The target is a monooxygenase from Alphaproteobacteria.

Target sequence: MCHARCSRRCRAGEGEPTMSQTVVTVTYRLRVPVEAFRARARAVAERIAETPGLAWKIWGLEPETGEGTSLYLFRDAGSAAAFASGPVLAALRDGPAERVEIRLAPVEAGLSAVTRAASALA

Starting minibinder sequence: SPLTIEEVLREFEREVEEYVANNDREEFLRGLERIEREYLERVREAARAMGGAVTPEELKAALAQVVLTIEAVVFAVIFLN

Co-folded model of the target and the binder:
């Protein structure tokens, strides 16, 4: 059997969308008193820390208005999408919050490093 | 024959729903952690039984579904609907 030249399979480099670090922002307004939310928030935070693919979360909460802004960093886009479209944010919307808005964006690592975020992205 | 991942996940959803309906809050959170451990293992067992019929990405998604579902139920229980 003659050998033909084999071409190696080539894979697109950074073309896989699930490998990008991704930021998720969630904004909302509590429909419960801020104090009631805070009293329970530690158990929620401990559970959220186990979210698949989550690197970290920053909780922003305005004590006067009950308006919340949360920033999540996910290690990959697939994990971010699963969380963002998943049941956890549905439970937030169906429970203690209203006007829940969700946005995702891939991390722009170069610009983020200029503003001293490289260690947060590591 | 062994259950498929999808059959395991359907059973998981039913068990979570039934458990939520029947328990008080504090004992409930401990039970959800047990259910999570059990069904993570059962998903892995189903994946091994399915062999090459399951991609790594499909397995990762199924495991994430268990974790995310439990996270959402814990969230809901803590804040009481």
């Amino acid at each position: 059997m003659c050998h033909a030249r084999c071409s190696r399979r080539c894979r697109a480099g950074e073309g896989e969308p699930t490998m990008s670090q991704t930021v998720v922002t969630v904004t909302y307004r509590l429909r419960v008193p801020v104090e009631a939310f805070r009293a329970r928030a530690r158990a929620v935070a401990e559970r959220i820390a186990e979210t698949p693919g989550l690197a970290w979360k920053i909780w922003g909460l305005e004590p006067e208005t009950g308006e919340g802004t949360s920033l999540y960093l996910f290690r990959d886009a697939g994990s971010a999408a699963a969380f963002a479209s998943g049941p956890v944010l549905a439970a937030l919307r169906d429970g203690p919050a209203e006007r829940v808005e969700i946005r995702l964006a891939p991390v722009e690592a170069g610009l983020s490093a200029v503003t001293r975020a490289a260690s947060a992205l590591a | 024959s062994p259950l498929t991942i999808e059959e395991v996940l359907r059973e998981f959803e039913r068990e979570v729903e039934e458990y939520v309906a029947n328990n008080d809050r504090e004992e409930f959170l401990r039970g959800l952690e047990r259910i999570e451990r059990e069904y993570l293992e059962r998903v892995r067992e189903a994946a091994r039984a399915m062999g090459g019929a399951v991609t790594p990405e499909e397995l990762k998604a199924a495991l994430a579904q268990v974790v995310l579902t439990i996270e959402a139920v814990v969230f809901a229980v803590i804040f009481l609907n």

All structures and binding outcomes here are computational predictions, and none comes from an assay.

## Design 1: I70V

The first swap shortens I70, on the binder's third helix, which only grazes the target's R47. The I70V variant is predicted to bind neither more strongly nor more weakly than the start. Valine grazes R47 too, so the missing carbon probably contributes little. The starting design stays.

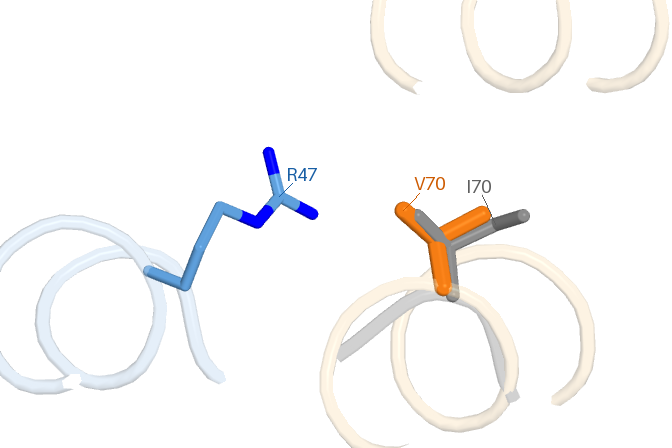
I70V beside target R47, with the old side chain in gray, the new one in orange and the target in blue. These views use one predicted model apiece and draw its polar contacts as dashes; the discussion ignores those that don't recur across predictions.

## Design 2: V74Y

One turn along, the binder's V74 rests against target R47. Swapping in tyrosine should make binding no different. The ring keeps R47 and also reaches target A43, so there seems to be room here but little reward for filling it. Valine is retained.

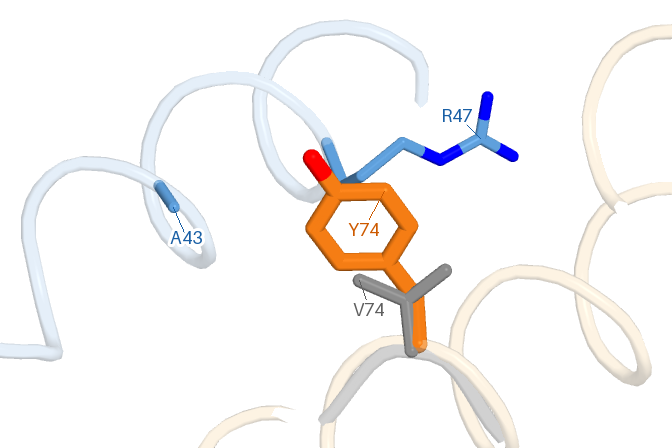
V74Y with target A43 and R47.

## Design 3: E36Q

E36, on the binder's second helix, forms a salt bridge with target R47. In predicted binding, E36Q is a step backward from the best design so far and is dropped. The variant cannot be placed reliably on the target, but glutamine is close to glutamate in size, which points to the lost charge.

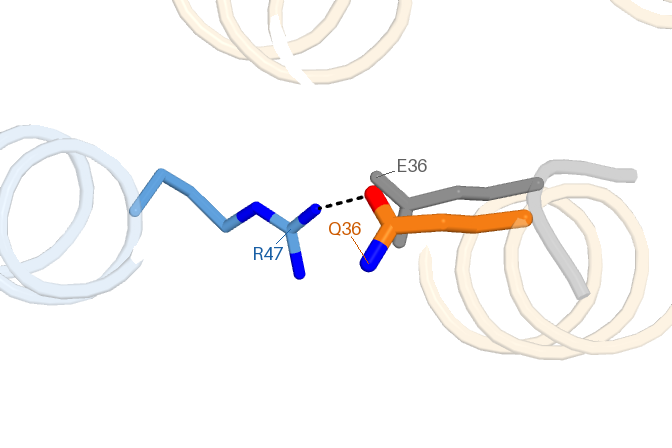
E36Q with target R47.

## Design 4: E36D

Aspartate shortens the same bridging side chain while keeping its charge. The swap is expected to leave the binder just as able to bind. D36 still pairs with target R47, suggesting that charge matters more than reach. Elsewhere, the binder's E71 leaves target I48 to lie against T51 and hydrogen-bond to its backbone. E36 stays.

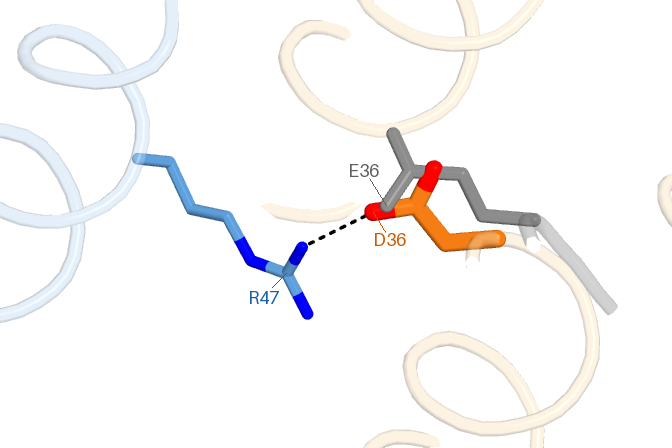
E36D with target R47.

## Design 5: L68F

The binder's L68, on the third helix, nestles among target P52, A82 and P87. With phenylalanine there, predicted affinity worsens. No dependable bound arrangement emerges, though a rigid ring may fit this nonpolar patch less comfortably than leucine, which is kept.

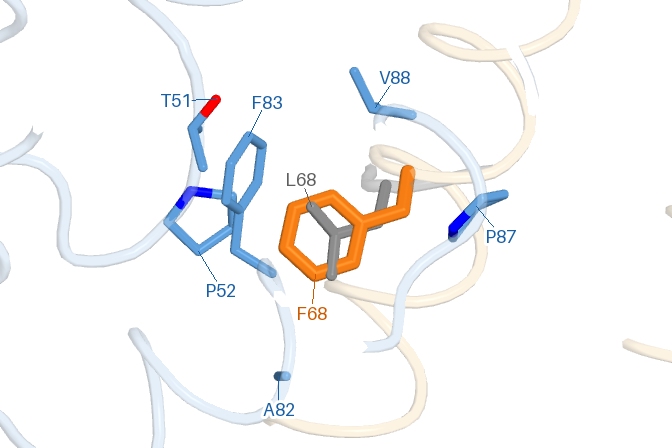
L68F among target T51, P52, A82, F83, P87 and V88.

## Design 6: E36R

This swap reverses the charge of the binder's E36, the salt-bridge partner of target R47. The variant is computed to be a far weaker binder and is discarded. Its contacts are uncertain, but replacing attraction with repulsion would explain why arginine costs more than neutral glutamine, while aspartate is tolerated.

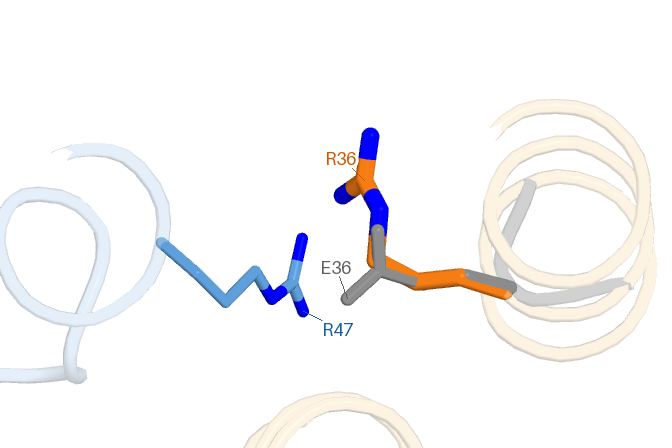
E36R laid onto the earlier design's pose, with target R47.

## Design 7: L68S

Serine puts a small polar group where the binder's L68 meets target P52, A82 and P87. This should make binding weaker, so leucine remains. The model does not settle on a placement, but serine probably leaves the patch poorly covered. Taken with phenylalanine, it suggests a preference for a medium-sized hydrophobic side chain.

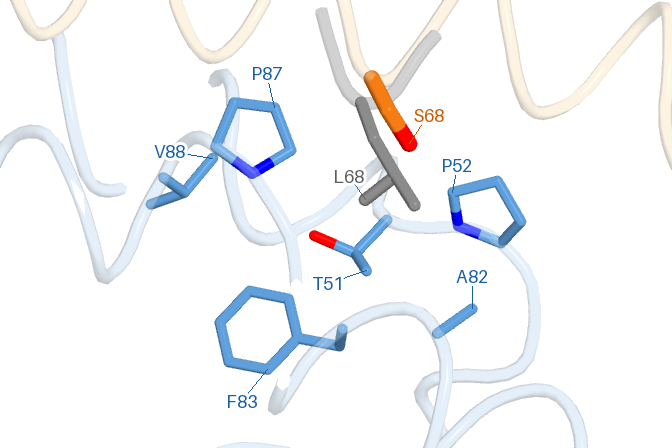
L68S among target T51, P52, A82, F83, P87 and V88.

## Design 8: A72W

A72, on the binder's third helix, lies against target P87 and V88. In modelled binding, A72W is a large step backward and is not kept. There is no trustworthy view of the new contacts. Most likely the two helices approach too closely here to admit an indole ring.

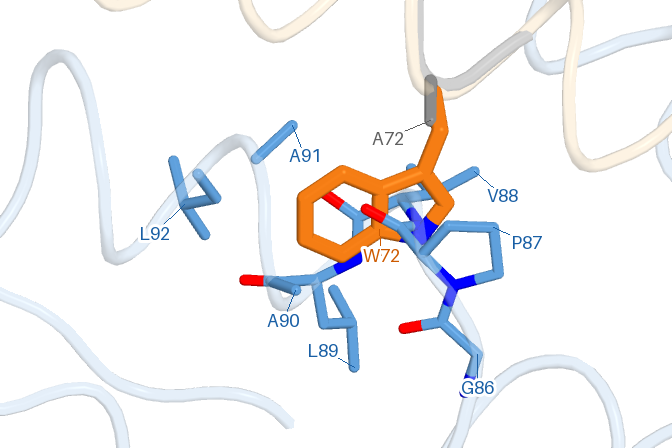
A72W laid onto the earlier design's pose, with target residues G86 through L92.

## Design 9: E71T

The binder's E71, on the same helix, touches target R47, I48 and V88 and hydrogen-bonds to T51. E71T is expected to leave the binder better able to bind. Threonine keeps R47 and V88 and now hydrogen-bonds to R47, while the binder's I78 loses its contact with target V44. A compact, neutral polar group may be easier to bury here than a carboxylate. This becomes the best design so far.

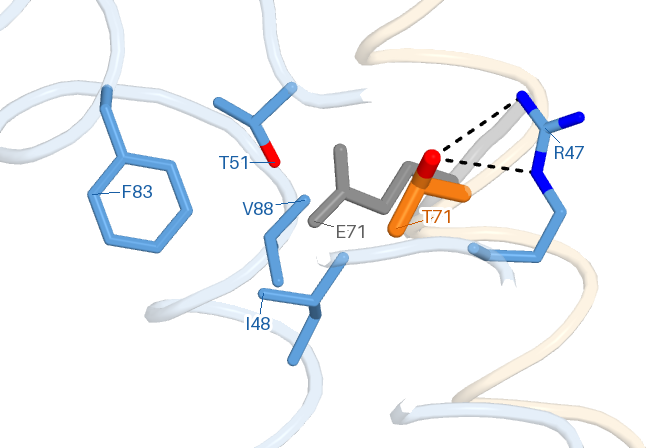
E71T with target R47, I48, T51, F83 and V88.

## Design 10: V67M

In the E71T design, the binder's V67, a turn before T71, touches target P52 and makes a backbone hydrogen bond with R47. On swapping it for methionine, computed affinity falls. The bound geometry is unresolved, but the longer side chain may crowd a close approach to the target. Valine stays.

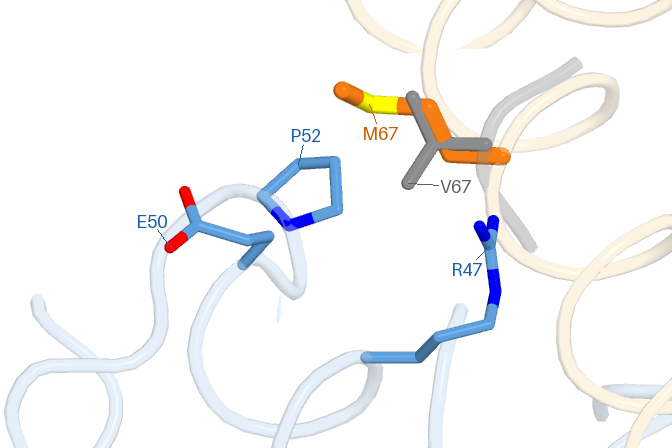
V67M with target R47, E50 and P52.

## Design 11: F28I

F28 sits on the binder's second helix and has no persistent contact with the target. The F28I variant, built from the best design so far, is predicted to be much the stronger binder. Isoleucine makes no lasting contact either. Elsewhere, the binder's L80 comes to rest on target G95, and its N81 loses a backbone hydrogen bond with target R40. These shifts hardly explain so large a gain, though altered packing between the binder's helices might. F28I is carried forward with E71T.

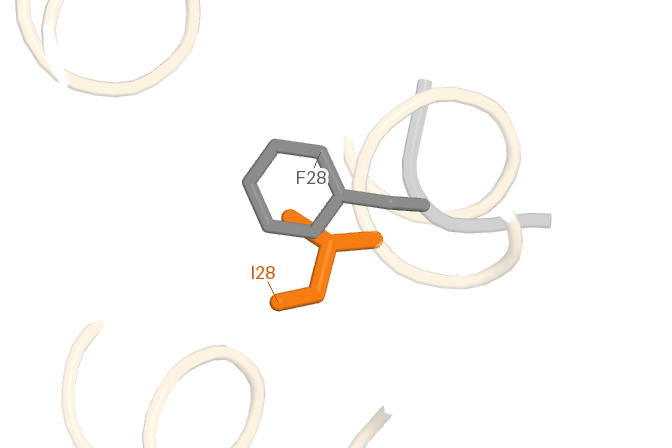
F28I, with no target residue near enough to be drawn.

## Design 12: T71L

The binder's T71 hydrogen-bonds to target R47 and touches both R47 and V88. Putting leucine there should make binding far weaker. No reliable pose is available, but leucine removes the hydroxyl and adds bulk, and either could be responsible. Threonine is retained.

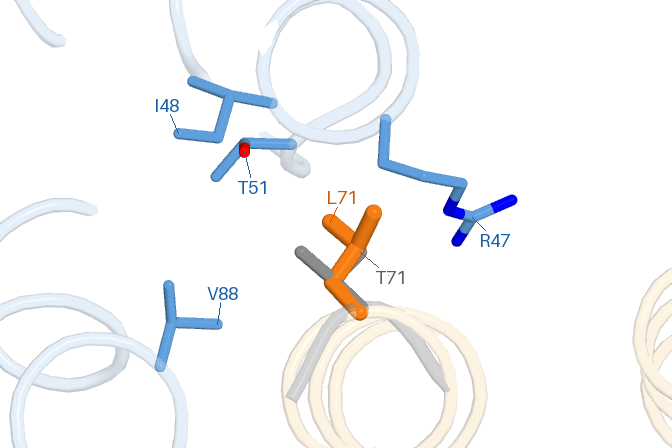
T71L laid onto the earlier design's pose, with target R47, I48, T51 and V88.

## Design 13: F75M

F75, on the binder's third helix, covers a hydrophobic surface formed by target V44, A91, L92 and P96. In predicted binding, F75M is neither a gain nor a loss. Methionine keeps all of these but P96, and the binder's L80 comes away from target G95. A flexible nonpolar chain apparently covers enough of the surface to stand in for the ring. F75 stays.

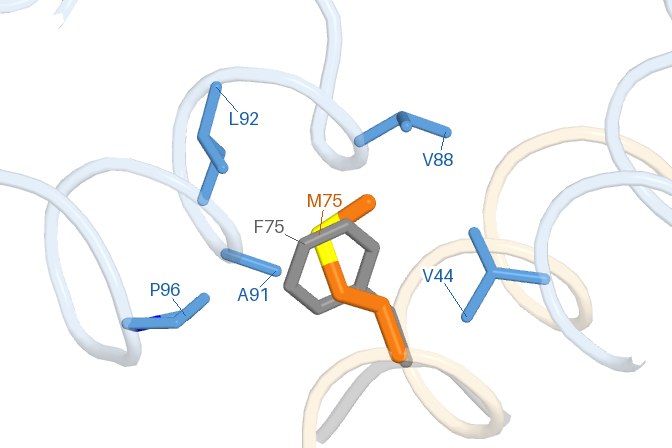
F75M with target V44, V88, A91, L92 and P96.

## Design 14: K60R

Early in the binder's third helix, K60 forms a salt bridge with target D76. K60R is expected to leave the binder about as able to bind as before. Arginine finds no steady partner on the target, which suggests the bridge is dispensable. Lysine is kept.

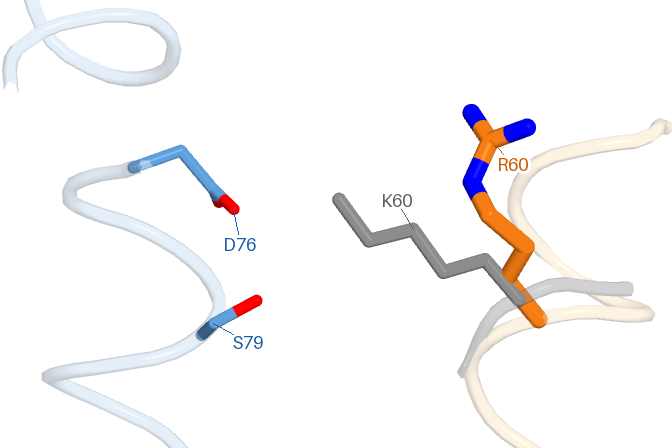
K60R with target D76 and S79.

## Design 15: K60E

Here an acid replaces the binder lysine that pairs with target D76. Predicted affinity is maintained. Glutamate also makes no lasting contact, and can probably turn toward solvent at this edge of the interface. The best design so far is unchanged.

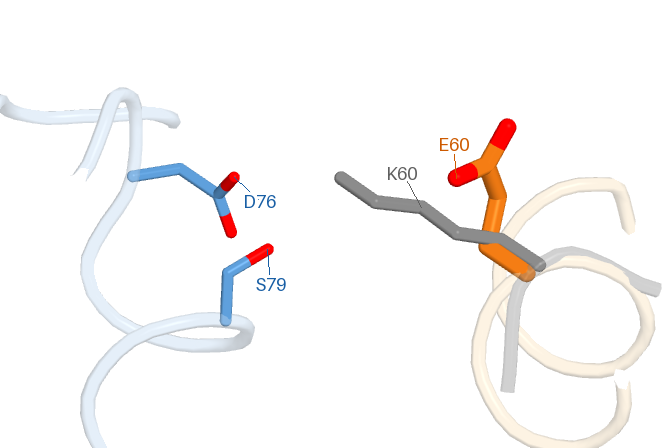
K60E with target D76 and S79.

## Design 16: T71S

Serine trims a methyl group from the binder's T71, which touches target V88 and hydrogen-bonds to R47. The variant is modelled as neither a stronger nor a weaker binder. It keeps the hydrogen bond while giving up the packing against both residues, so a small side chain with a hydroxyl seems sufficient. T71 stays.

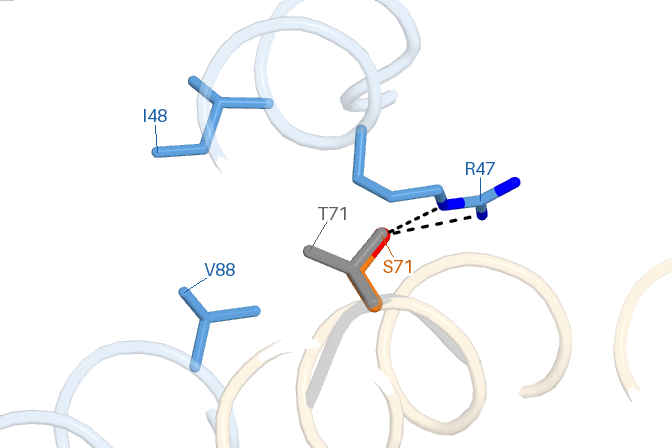
T71S with target R47, I48 and V88.

## Design 17: A76R

The binder's A76, late in the third helix, does not consistently touch the target. In predicted binding, A76R is an improvement over the best design so far. Arginine lies along target A91 and D94 and forms a salt bridge with D94. The gain probably comes from engaging an acid beyond alanine's reach, and the swap is kept.

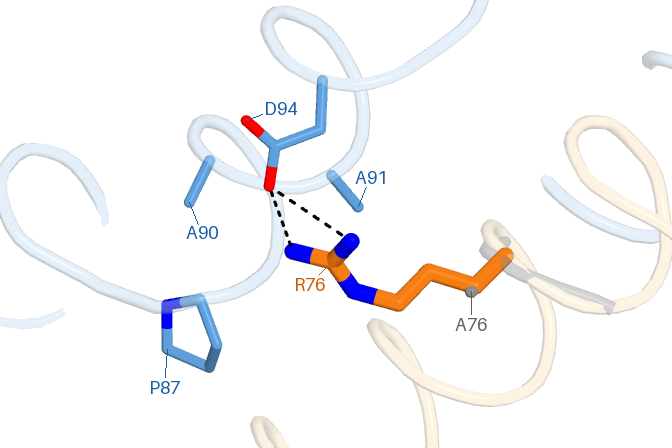
A76R with target P87, A90, A91 and D94.

## What the predictions favor

The best design overall carries F28I, E71T and A76R. It is predicted to bind far better than the start, with a confidently modelled interface.

Final sequence: SPLTIEEVLREFEREVEEYVANNDREEILRGLERIEREYLERVREAARAMGGAVTPEELKAALAQVVLTITAVVFRVIFLN

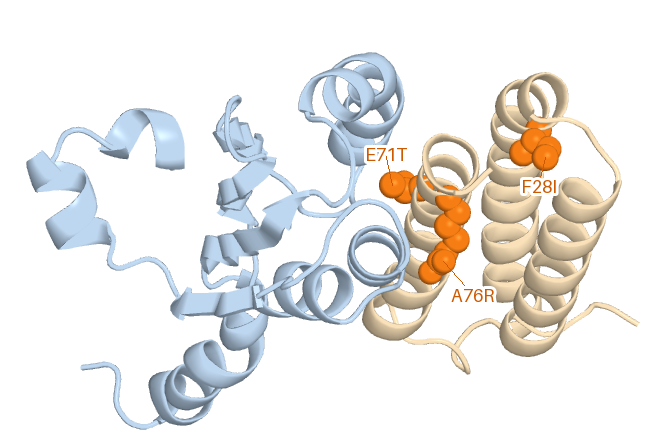
The whole final complex, with the target in pale blue, the binder in pale orange and the F28I, E71T and A76R side chains as orange spheres.

The binder's third helix carries most of the interface. Its A64, V67 and L68 gather around target P52, while F75, I78 and F79 surround target V44. The predictions favor valine over methionine at binder position 67, leucine over phenylalanine or serine at 68, and alanine strongly over tryptophan at 72. Position 75 accepts either phenylalanine or methionine. Positions 64, 78 and 79 are never varied, so their roles rest on modelled contacts alone.

Among polar contacts, the predictions favor meeting target R47 with an acid at binder position 36 and a small hydroxyl-bearing residue at 71, and meeting target D94 with arginine at binder position 76. The salt bridge from binder position 60 appears optional, and the swaps tried at 70 and 74 make little difference. Away from the contact surface, isoleucine is strongly favored over phenylalanine at 28, for reasons that remain unclear.

Above all, the predictions argue against a positive charge at binder position 36, a bulky nonpolar residue such as leucine at 71, and a large ring at 72.